Client: The target is a putative beta-lactamase-inhibitor-like PepSY-like domain-containing protein from Bergeyella zoohelcum: MKKILITAMTLFVGVIFGQEGPIGFNQLPKNAQSFVNKYFGKGVVSTVIRDKEVSKIDYKVIMKDGTKITFDGRGNWDDVETKGYSVPAALIPVSIRNYVAQNYKGIQIVGIDKESYKYKIELSNRMDLEFNKQGKFIKIGD

The starting binder is an antibody Fv, with heavy (HC) and light (LC) chains each numbered sequentially: VH: QVQLVQSGAEVKKPGASVKVSCKAFGYTFTLYLMHWVRQAPGQGLEWVGWIYPGSGFTRYAQKFQGRVTMTRDTSISTAYMELSRLRSDDTAVYYCARMDVKLGRALYSWGQGTMVTVSS VL: DIQMTQSPSSVSASVGDRVTIACQASQYIDNDLNWYQQRPGKAPQLLIYAASKLQSGVPSRFSGSGSGTDFTLTINSLQPEDFATYYCQQDDTKRYTFGGGTKLEIK

A model of the two together, with the target as the first chain:
């Protein structure tokens, strides 16, 4: 799914690129805090990362179980990747849930990436599916 | 409870092909990826690719693209890996291994391995 | 593809020693790293998944740490059965890659 660029570069080169670092949960936008509490509130937050680039701020929440949630600068979620369980159904368009249930019986949805013009869905069998914003299947992704 | 049983050792000449089988027991074969990993004598592990048995969709390591074909027969819960245009450096033990979603995406269950020897 | 570099390639140690094995990824892989043990003539066995989670039945003397690009397997108080080869492996991408392995030999 979507990866926030996190450079493993040393301290002496870390200021050359965009600013990324851990922040407190309370430093997330309020709507992002509410989202995490509402859909993942039984989990334990491990790390909250703010990724500040020239023209854009993104936030990443990493749960102790490895679940990852990405928010844009306004606090709207755009990527959820779960570990060991299905992405909460409320986050998946009904048409997409129905398509997966019908065509991939017994397979869970473990990731959703909301792009401008499509949804990218990761299945527990490592396959990716792409749907348009109306929830119609486009293709199997790479 | 999960068990993967592979076909027996093979001796092949350069230029030939080999097809290794992996029969699955103790789980719903179509729900989990089957991976193939090889190990040349005295060397490390090398990932070859995976197949999703539910549809037959595959993903291969770049170095094997064009020479490897992974298939399955769901009626007998068996996965296959065929490697063509064999060379002496294809001599290795070939393992099948099942991915387990509950263990991240790690390879928990492994077959016993199939030795493939390529010699002239 | 993501390259995984293990170090050292081999290590000699005694029963009771603490051993640390390093694994470095060529790009950020979050915690998508697994550790395997392979005894001579046997298939690999999963020890650690998700960088730090101990597989069921694996002794607590094994531990994993790290995230991003740098990972460590630690074995506290080596036992005779721990002399084997250890591999790291990333599952961040759909094309898995293994480290080159670390052979742990009795001193």
């Amino acid at each position: 799914m979507k990866k926030i660029l996190i450079t493993a570069m040393t301290l002496f080169v870390g200021v050359i690129f965009g600013q990324e670092g851990p922040i407190g949960f309370n430093q997330l936008p309020k709507n992002a805090q509410s989202f995490v509490n509402k859909y993942f509130g039984k989990g334990v937050v491990s790390t909250v990362i703010r990724d500040k680039e020239v023209s854009k701020i993104d936030y990443k929440v990493i749960m102790k179980d490895g679940t990852k949630i990405t928010f844009d600068g306004r606090g709207n979620w755009d990527d959820v990747e779960t570990k060991g369980y299905s992405v909460p159904a409320a986050l998946i368009p009904v048409s997409i849930r129905n398509y997966v249930a019908q065509n991939y019986k017994g397979i869970q949805i473990v990731g959703i990436d909301k792009e401008s013009y499509k949804y990218k869905i990761e299945l527990s069998n490592r396959m990716d599916l792409e749907f348009n914003k109306q929830g119609k299947f486009i293709k199997i992704g790479d | 409870q999960v068990q993967l049983v592979q076909s027996g050792a093979e001796v092949k000449k350069p230029g030939a092909s080999v097809k290794v089988s992996c029969k699955a027991f103790g789980y719903t074969f179509t729900l989990y990826l089957m991976h193939w990993v090889r190990q040349a004598p005295g060397q490390g592990l090398e990932w070859v690719g995976w197949i999703y048995p539910g549809s037959g969709f595959t993903r291969y390591a770049q170095k094997f693209q064009g020479r490897v074909t992974m298939t399955r027969d769901t009626s007998i819960s068996t996965a296959y890996m065929e490697l063509s245009r064999l060379r002496s450096d294809d001599t290795a033990v070939y393992y099948c291994a099942r991915m387990d979603v509950k263990l991240g995406r790690a390879l928990y269950s492994w077959g016993q391995g199939t030795m493939v020897t390529v010699s002239s | 593809d993501i390259q995984m570099t293990q170090s050292p390639s081999s290590v000699s140690a005694s029963v009771g020693d603490r051993v640390t094995i390093a694994c470095q990824a060529s790009q950020y892989i979050d915690n998508d790293l697994n550790w395997y043990q392979q005894r001579p003539g046997k298939a690999p066995q999963l020890l650690i998944y998700a960088a730090s989670k101990l597989q069921s039945g694996v002794p607590s003397r094994f531990s994993g740490s790290g995230s991003g690009t740098d990972f460590t397997l630690t074995i506290n108080s080596l036992q005779p059965e721990d002399f084997a080869t250890y591999y790291c492996q990333q599952d961040d991408t759909k094309r898995y890659t293994f480290g080159g392995g670390t052979k742990l030999e009795i001193k």

What is the site like?

Consultant: The HC loops gather around target Asn125, Arg126 and Met127, while LC aspartates pair with target lysines, including Lys68 and Lys83. All structures and binding effects here are computed, with nothing measured experimentally.

Client: HC Tyr52, in CDR-H2, rests against target Tyr104, Asn125 and Met127. Does Tyr52 to Phe raise binding?

Consultant: No, predicted binding falls sharply, and no reliable pose emerges. Only the hydroxyl is removed, so it probably matters, though the contacts don't show why.

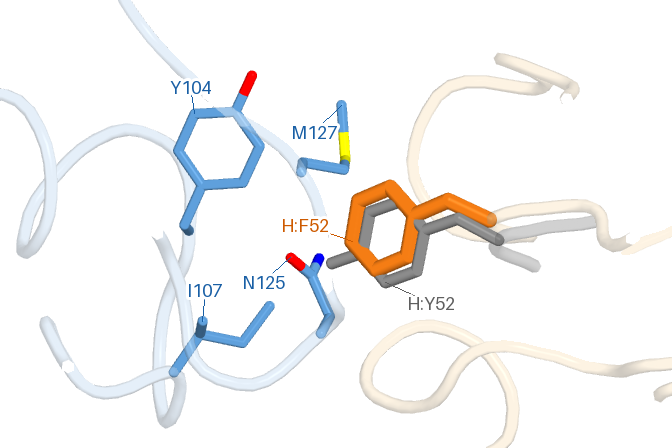
HC Tyr52 (gray) to Phe (orange), with target Tyr104, Ile107, Asn125 and Met127 (blue). Only one of the repeated predictions is pictured each time, with dashes for its possible hydrogen bonds; only those that persist from model to model count as bonds in the text.

Client: HC Leu33, in CDR-H1, touches target Asn125 and Arg126. Summarise the consequence of Leu33 to Trp.

Consultant: Greatly reduced predicted binding, with no dependable pose. The rigid indole may be too bulky here.

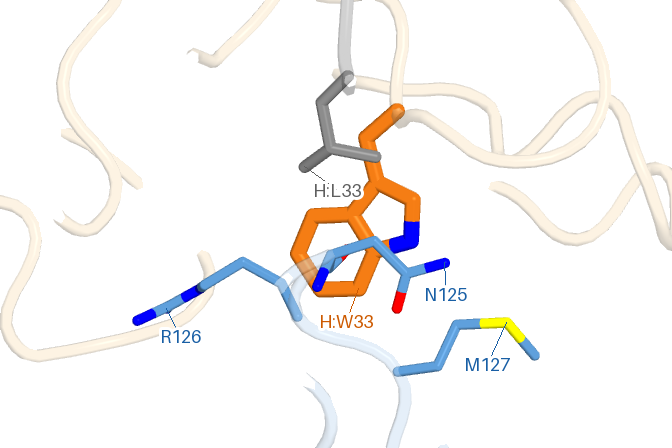
HC Leu33 to Trp, beside target Asn125, Arg126 and Met127.

Client: HC Trp50 grazes target Arg126, and LC Tyr28 meets target Ile6. How does Trp50 to Phe with Tyr28 to Trp change affinity?

Consultant: It is predicted to stay about level. Both new rings keep the old contacts, suggesting some latitude in aromatic size.

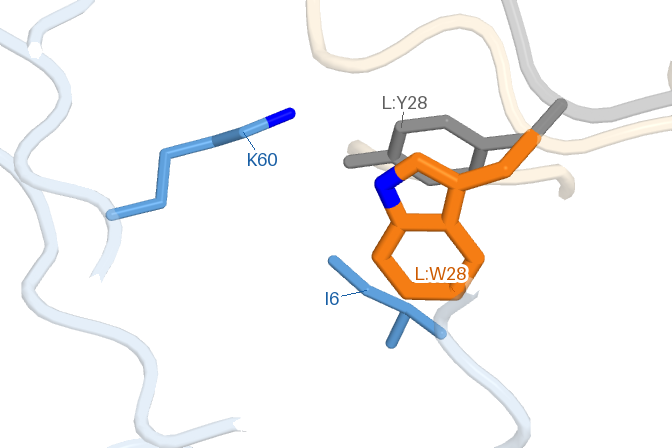
LC Tyr28 to Trp, near target Ile6 and Lys60.

Client: Does HC Leu33 to Lys, beside target Asn125 and Arg126, raise binding?

Consultant: No, modelled binding is essentially flat. In a shifted pose, lysine hydrogen-bonds to the target Arg126 backbone and touches Met127. HC Leu31 and Tyr32 gain contacts while HC Tyr52 loses target Asn125, so the changes may cancel.

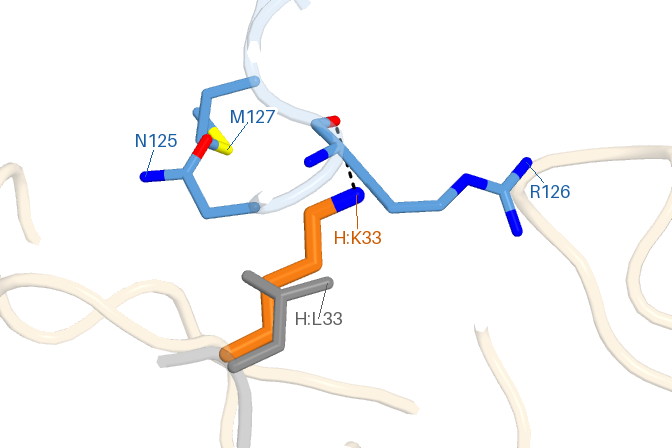
HC Leu33 to Lys at target Asn125, Arg126 and Met127, with the old binder overlaid on the new pose.

Client: HC Arg105, in CDR-H3, forms a salt bridge with target Glu81, touches Arg126 and lies near Lys83. What follows from Arg105 to Tyr?

Consultant: Enhanced predicted binding, making this the best design so far. Tyrosine stays against target Arg126; HC Arg59 gains a hydrogen bond to the target Gly141 backbone, and HC Val101 loses target Ser124. Relieving repulsion between positive charges probably outweighs the lost salt bridge.

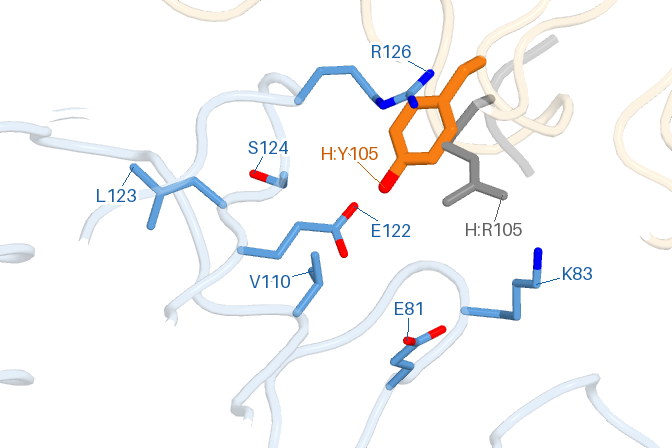
HC Arg105 to Tyr, with target residues including Glu81, Lys83 and Arg126.

Client: In that design, LC Asp30 in CDR-L1 pairs with target Lys3 and Lys68, and HC Leu33 still meets target Asn125 and Arg126. How does Leu33 to Glu with Asp30 to Gln affect affinity?

Consultant: Expected affinity drops steeply, leaving no trustworthy pose. Glutamine cannot keep those salt bridges, but this trial doesn't separate the two replacements.

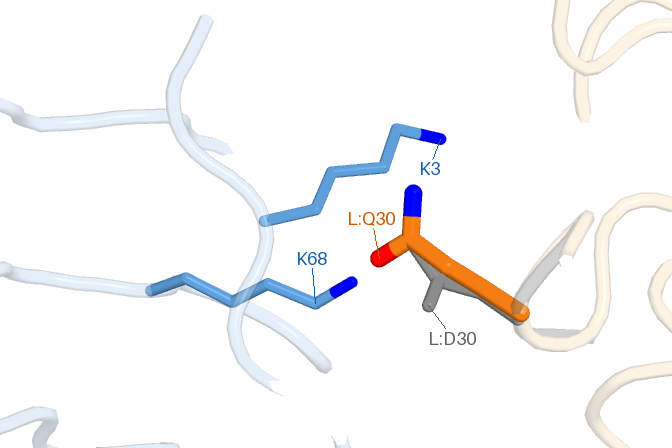
LC Asp30 to Gln, overlaid on the earlier pose near target Lys3 and Lys68.

Client: HC Tyr105 leans on target Arg126, and LC Asp32 pairs with target Lys83. Does Tyr105 to Glu with Asp32 to Trp raise binding?

Consultant: No, computed binding is far weaker, and the pose is uncertain. Lost aromatic packing, a lost salt bridge or added bulk could each contribute.

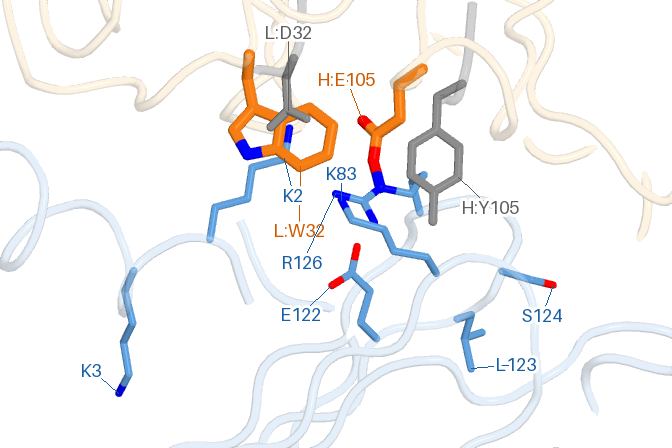
HC Tyr105 to Glu and LC Asp32 to Trp, with target residues including Lys3, Lys83 and Arg126.

Client: Sum up HC Leu33 to Glu alone, where leucine touches target Asn125 and Arg126.

Consultant: Severely reduced predicted binding, again without a reliable pose. This replacement could therefore account for the earlier loss alongside LC Gln30. Despite the nearby arginine, partly burying a carboxylate may cost too much.

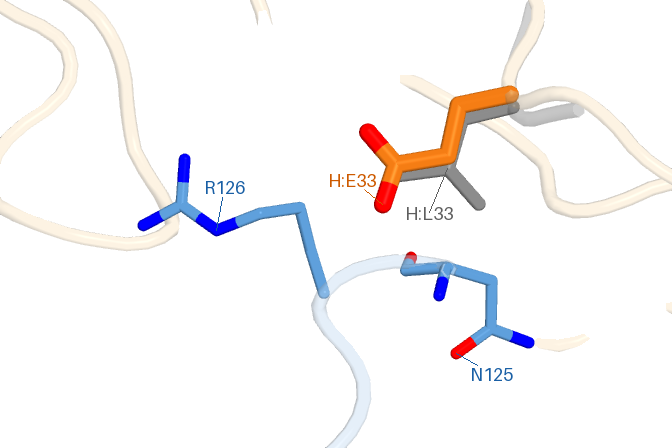
HC Leu33 to Glu, overlaid on the earlier pose beside target Asn125 and Arg126.

Client: LC Thr93, in CDR-L3, now only brushes target Arg126. How does Thr93 to Ser change affinity?

Consultant: The prediction leaves it about unchanged. Serine makes the same marginal contact, so the methyl group seems dispensable.

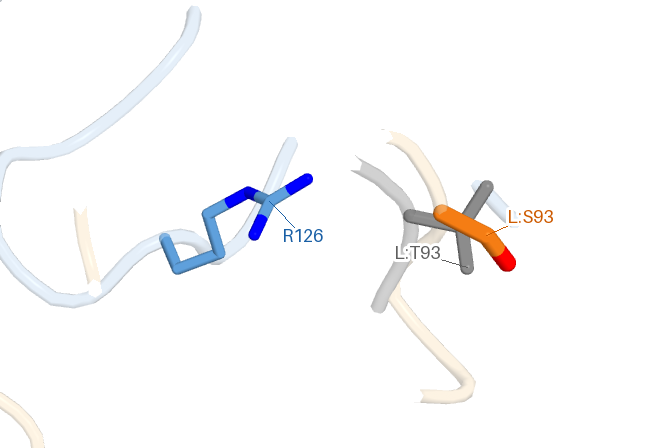
LC Thr93 to Ser, near target Arg126.

Client: Nearby, LC Asp91 makes a backbone hydrogen bond to target Arg126. Does Asp91 to Ser raise binding?

Consultant: It does, by a large predicted margin, and this becomes the best design so far. The backbone bond persists, HC Val101 regains target Ser124, and HC Arg59 loses target Gly141 and Asp142. Those contacts hardly explain the gain; perhaps a small neutral residue is easier to bury.

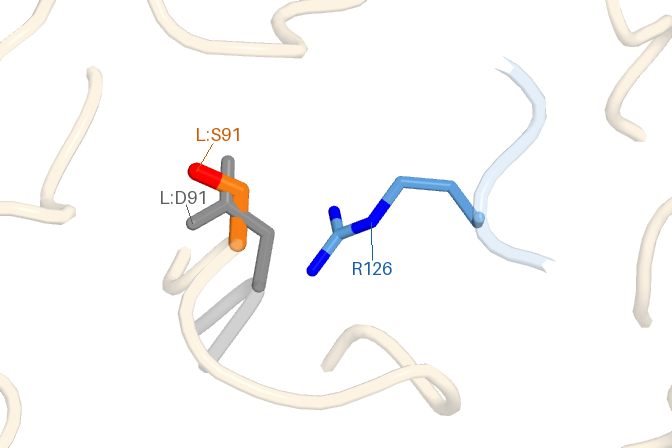
LC Asp91 to Ser, beside target Arg126.

Client: HC Leu33 contacts target Asn125 and Arg126, while LC Asp92 skims that arginine. Summarise Leu33 to Asn with Asp92 to Tyr.

Consultant: Enhanced modelled binding, so both are carried forward. Asparagine hydrogen-bonds to the target Asn125 backbone, while tyrosine only grazes target Ile4 and Arg126. LC Tyr28 picks up target Ile6, and LC Asp30 pairs with target Lys83. A compact amide plausibly suits the target backbone, but neither replacement can take sole credit.

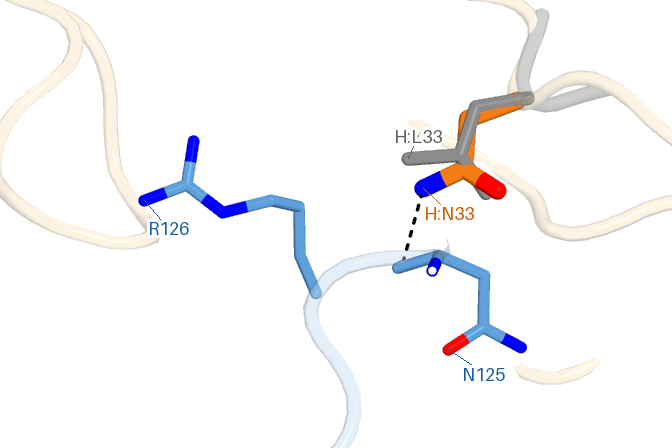
HC Leu33 to Asn, with target Asn125 and Arg126.

Client: HC Trp50 and Tyr105 now both press against target Arg126, with the tyrosine also reaching target Gly84. What does Trp50 to Gln with Tyr105 to Glu do to affinity?

Consultant: It lowers predicted affinity. Glutamine scarcely reaches the arginine, glutamate loses the glycine, and LC Asn31 loses its hydrogen bond to target Lys83. HC Arg59 gains one to the target Arg126 backbone, apparently too little to offset losing the two aromatic side chains.

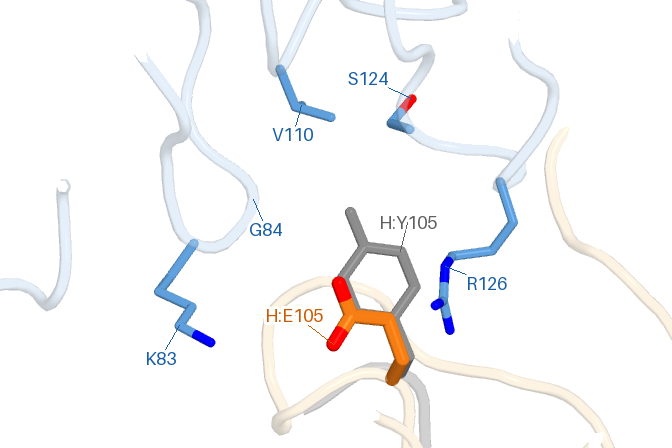
HC Tyr105 to Glu, with target residues including Lys83, Gly84 and Arg126.

Client: HC Asn33 bonds to the target Asn125 backbone, and LC Asp30 pairs with target Lys68 and Lys83. Does Asn33 to Ser with Asp30 to Trp raise binding?

Consultant: No, expected binding declines. Serine keeps the hydrogen bond but packs less. Tryptophan lies against target Lys60, Ile62 and Lys68, yet both salt bridges and the LC Asn31 hydrogen bond disappear. Extra packing here and elsewhere seems insufficient, though either replacement could be responsible.

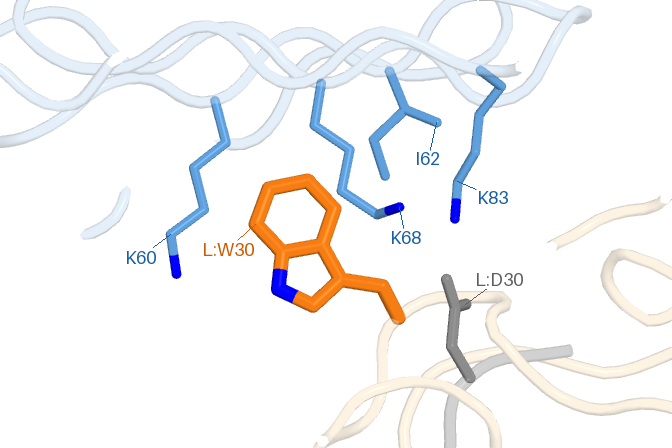
LC Asp30 to Trp, among target Lys60, Ile62, Lys68 and Lys83.

Client: HC Met34, in CDR-H1, has no consistent target contact. What is the consequence of Met34 to Ile?

Consultant: Essentially unaltered predicted binding. Isoleucine doesn't engage the target either, which probably explains it, although LC Tyr28 slips off target Ile6.

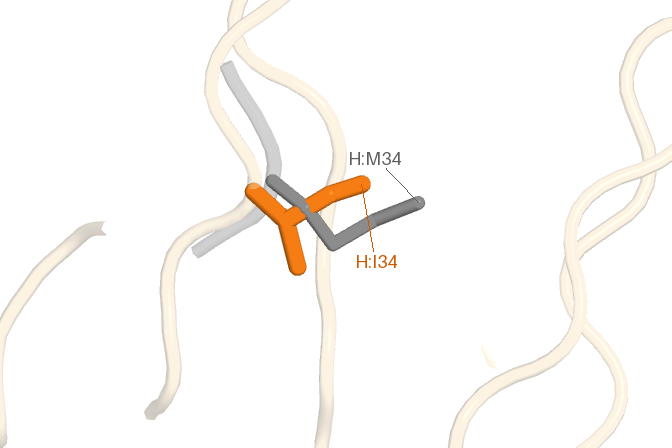
HC Met34 to Ile, with no target residue close enough to draw.

Client: Which design ranks best overall?

Consultant: The one combining HC Asn33 and Tyr105 with LC Ser91 and Tyr92, predicted to bind far better than the start: VH: QVQLVQSGAEVKKPGASVKVSCKAFGYTFTLYNMHWVRQAPGQGLEWVGWIYPGSGFTRYAQKFQGRVTMTRDTSISTAYMELSRLRSDDTAVYYCARMDVKLGYALYSWGQGTMVTVSS VL: DIQMTQSPSSVSASVGDRVTIACQASQYIDNDLNWYQQRPGKAPQLLIYAASKLQSGVPSRFSGSGSGTDFTLTINSLQPEDFATYYCQQSYTKRYTFGGGTKLEIK

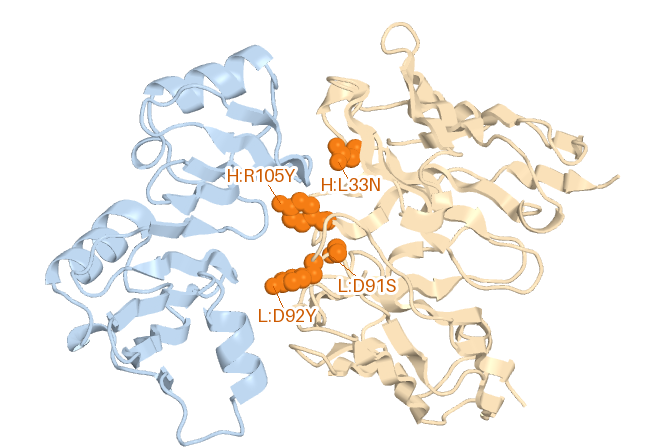
The final complex, with the target pale blue, the binder pale orange and the replaced side chains as orange spheres.

Client: What does this target want from a binder?

Consultant: The predictions favor surrounding target Arg126 with mostly neutral residues: packing from HC Trp50, Met99 and Tyr105, and hydrogen bonds from LC Ser91 and Tyr96. HC Asn33 offers a compact polar partner for the target Asn125 backbone, while the HC Tyr52 and Phe57 rings cover target Met127. Charges pair up nearby: LC Asp30 with target Lys68 and Lys83, LC Asp32 with target Lys83, and LC Lys94 with target Asp128.

They disfavor Phe at HC 52, Trp or Glu at HC 33, Arg at HC 105 and Asp at LC 91. Giving up LC Asp30 or Asp32 also looks risky, though that evidence comes only from paired replacements.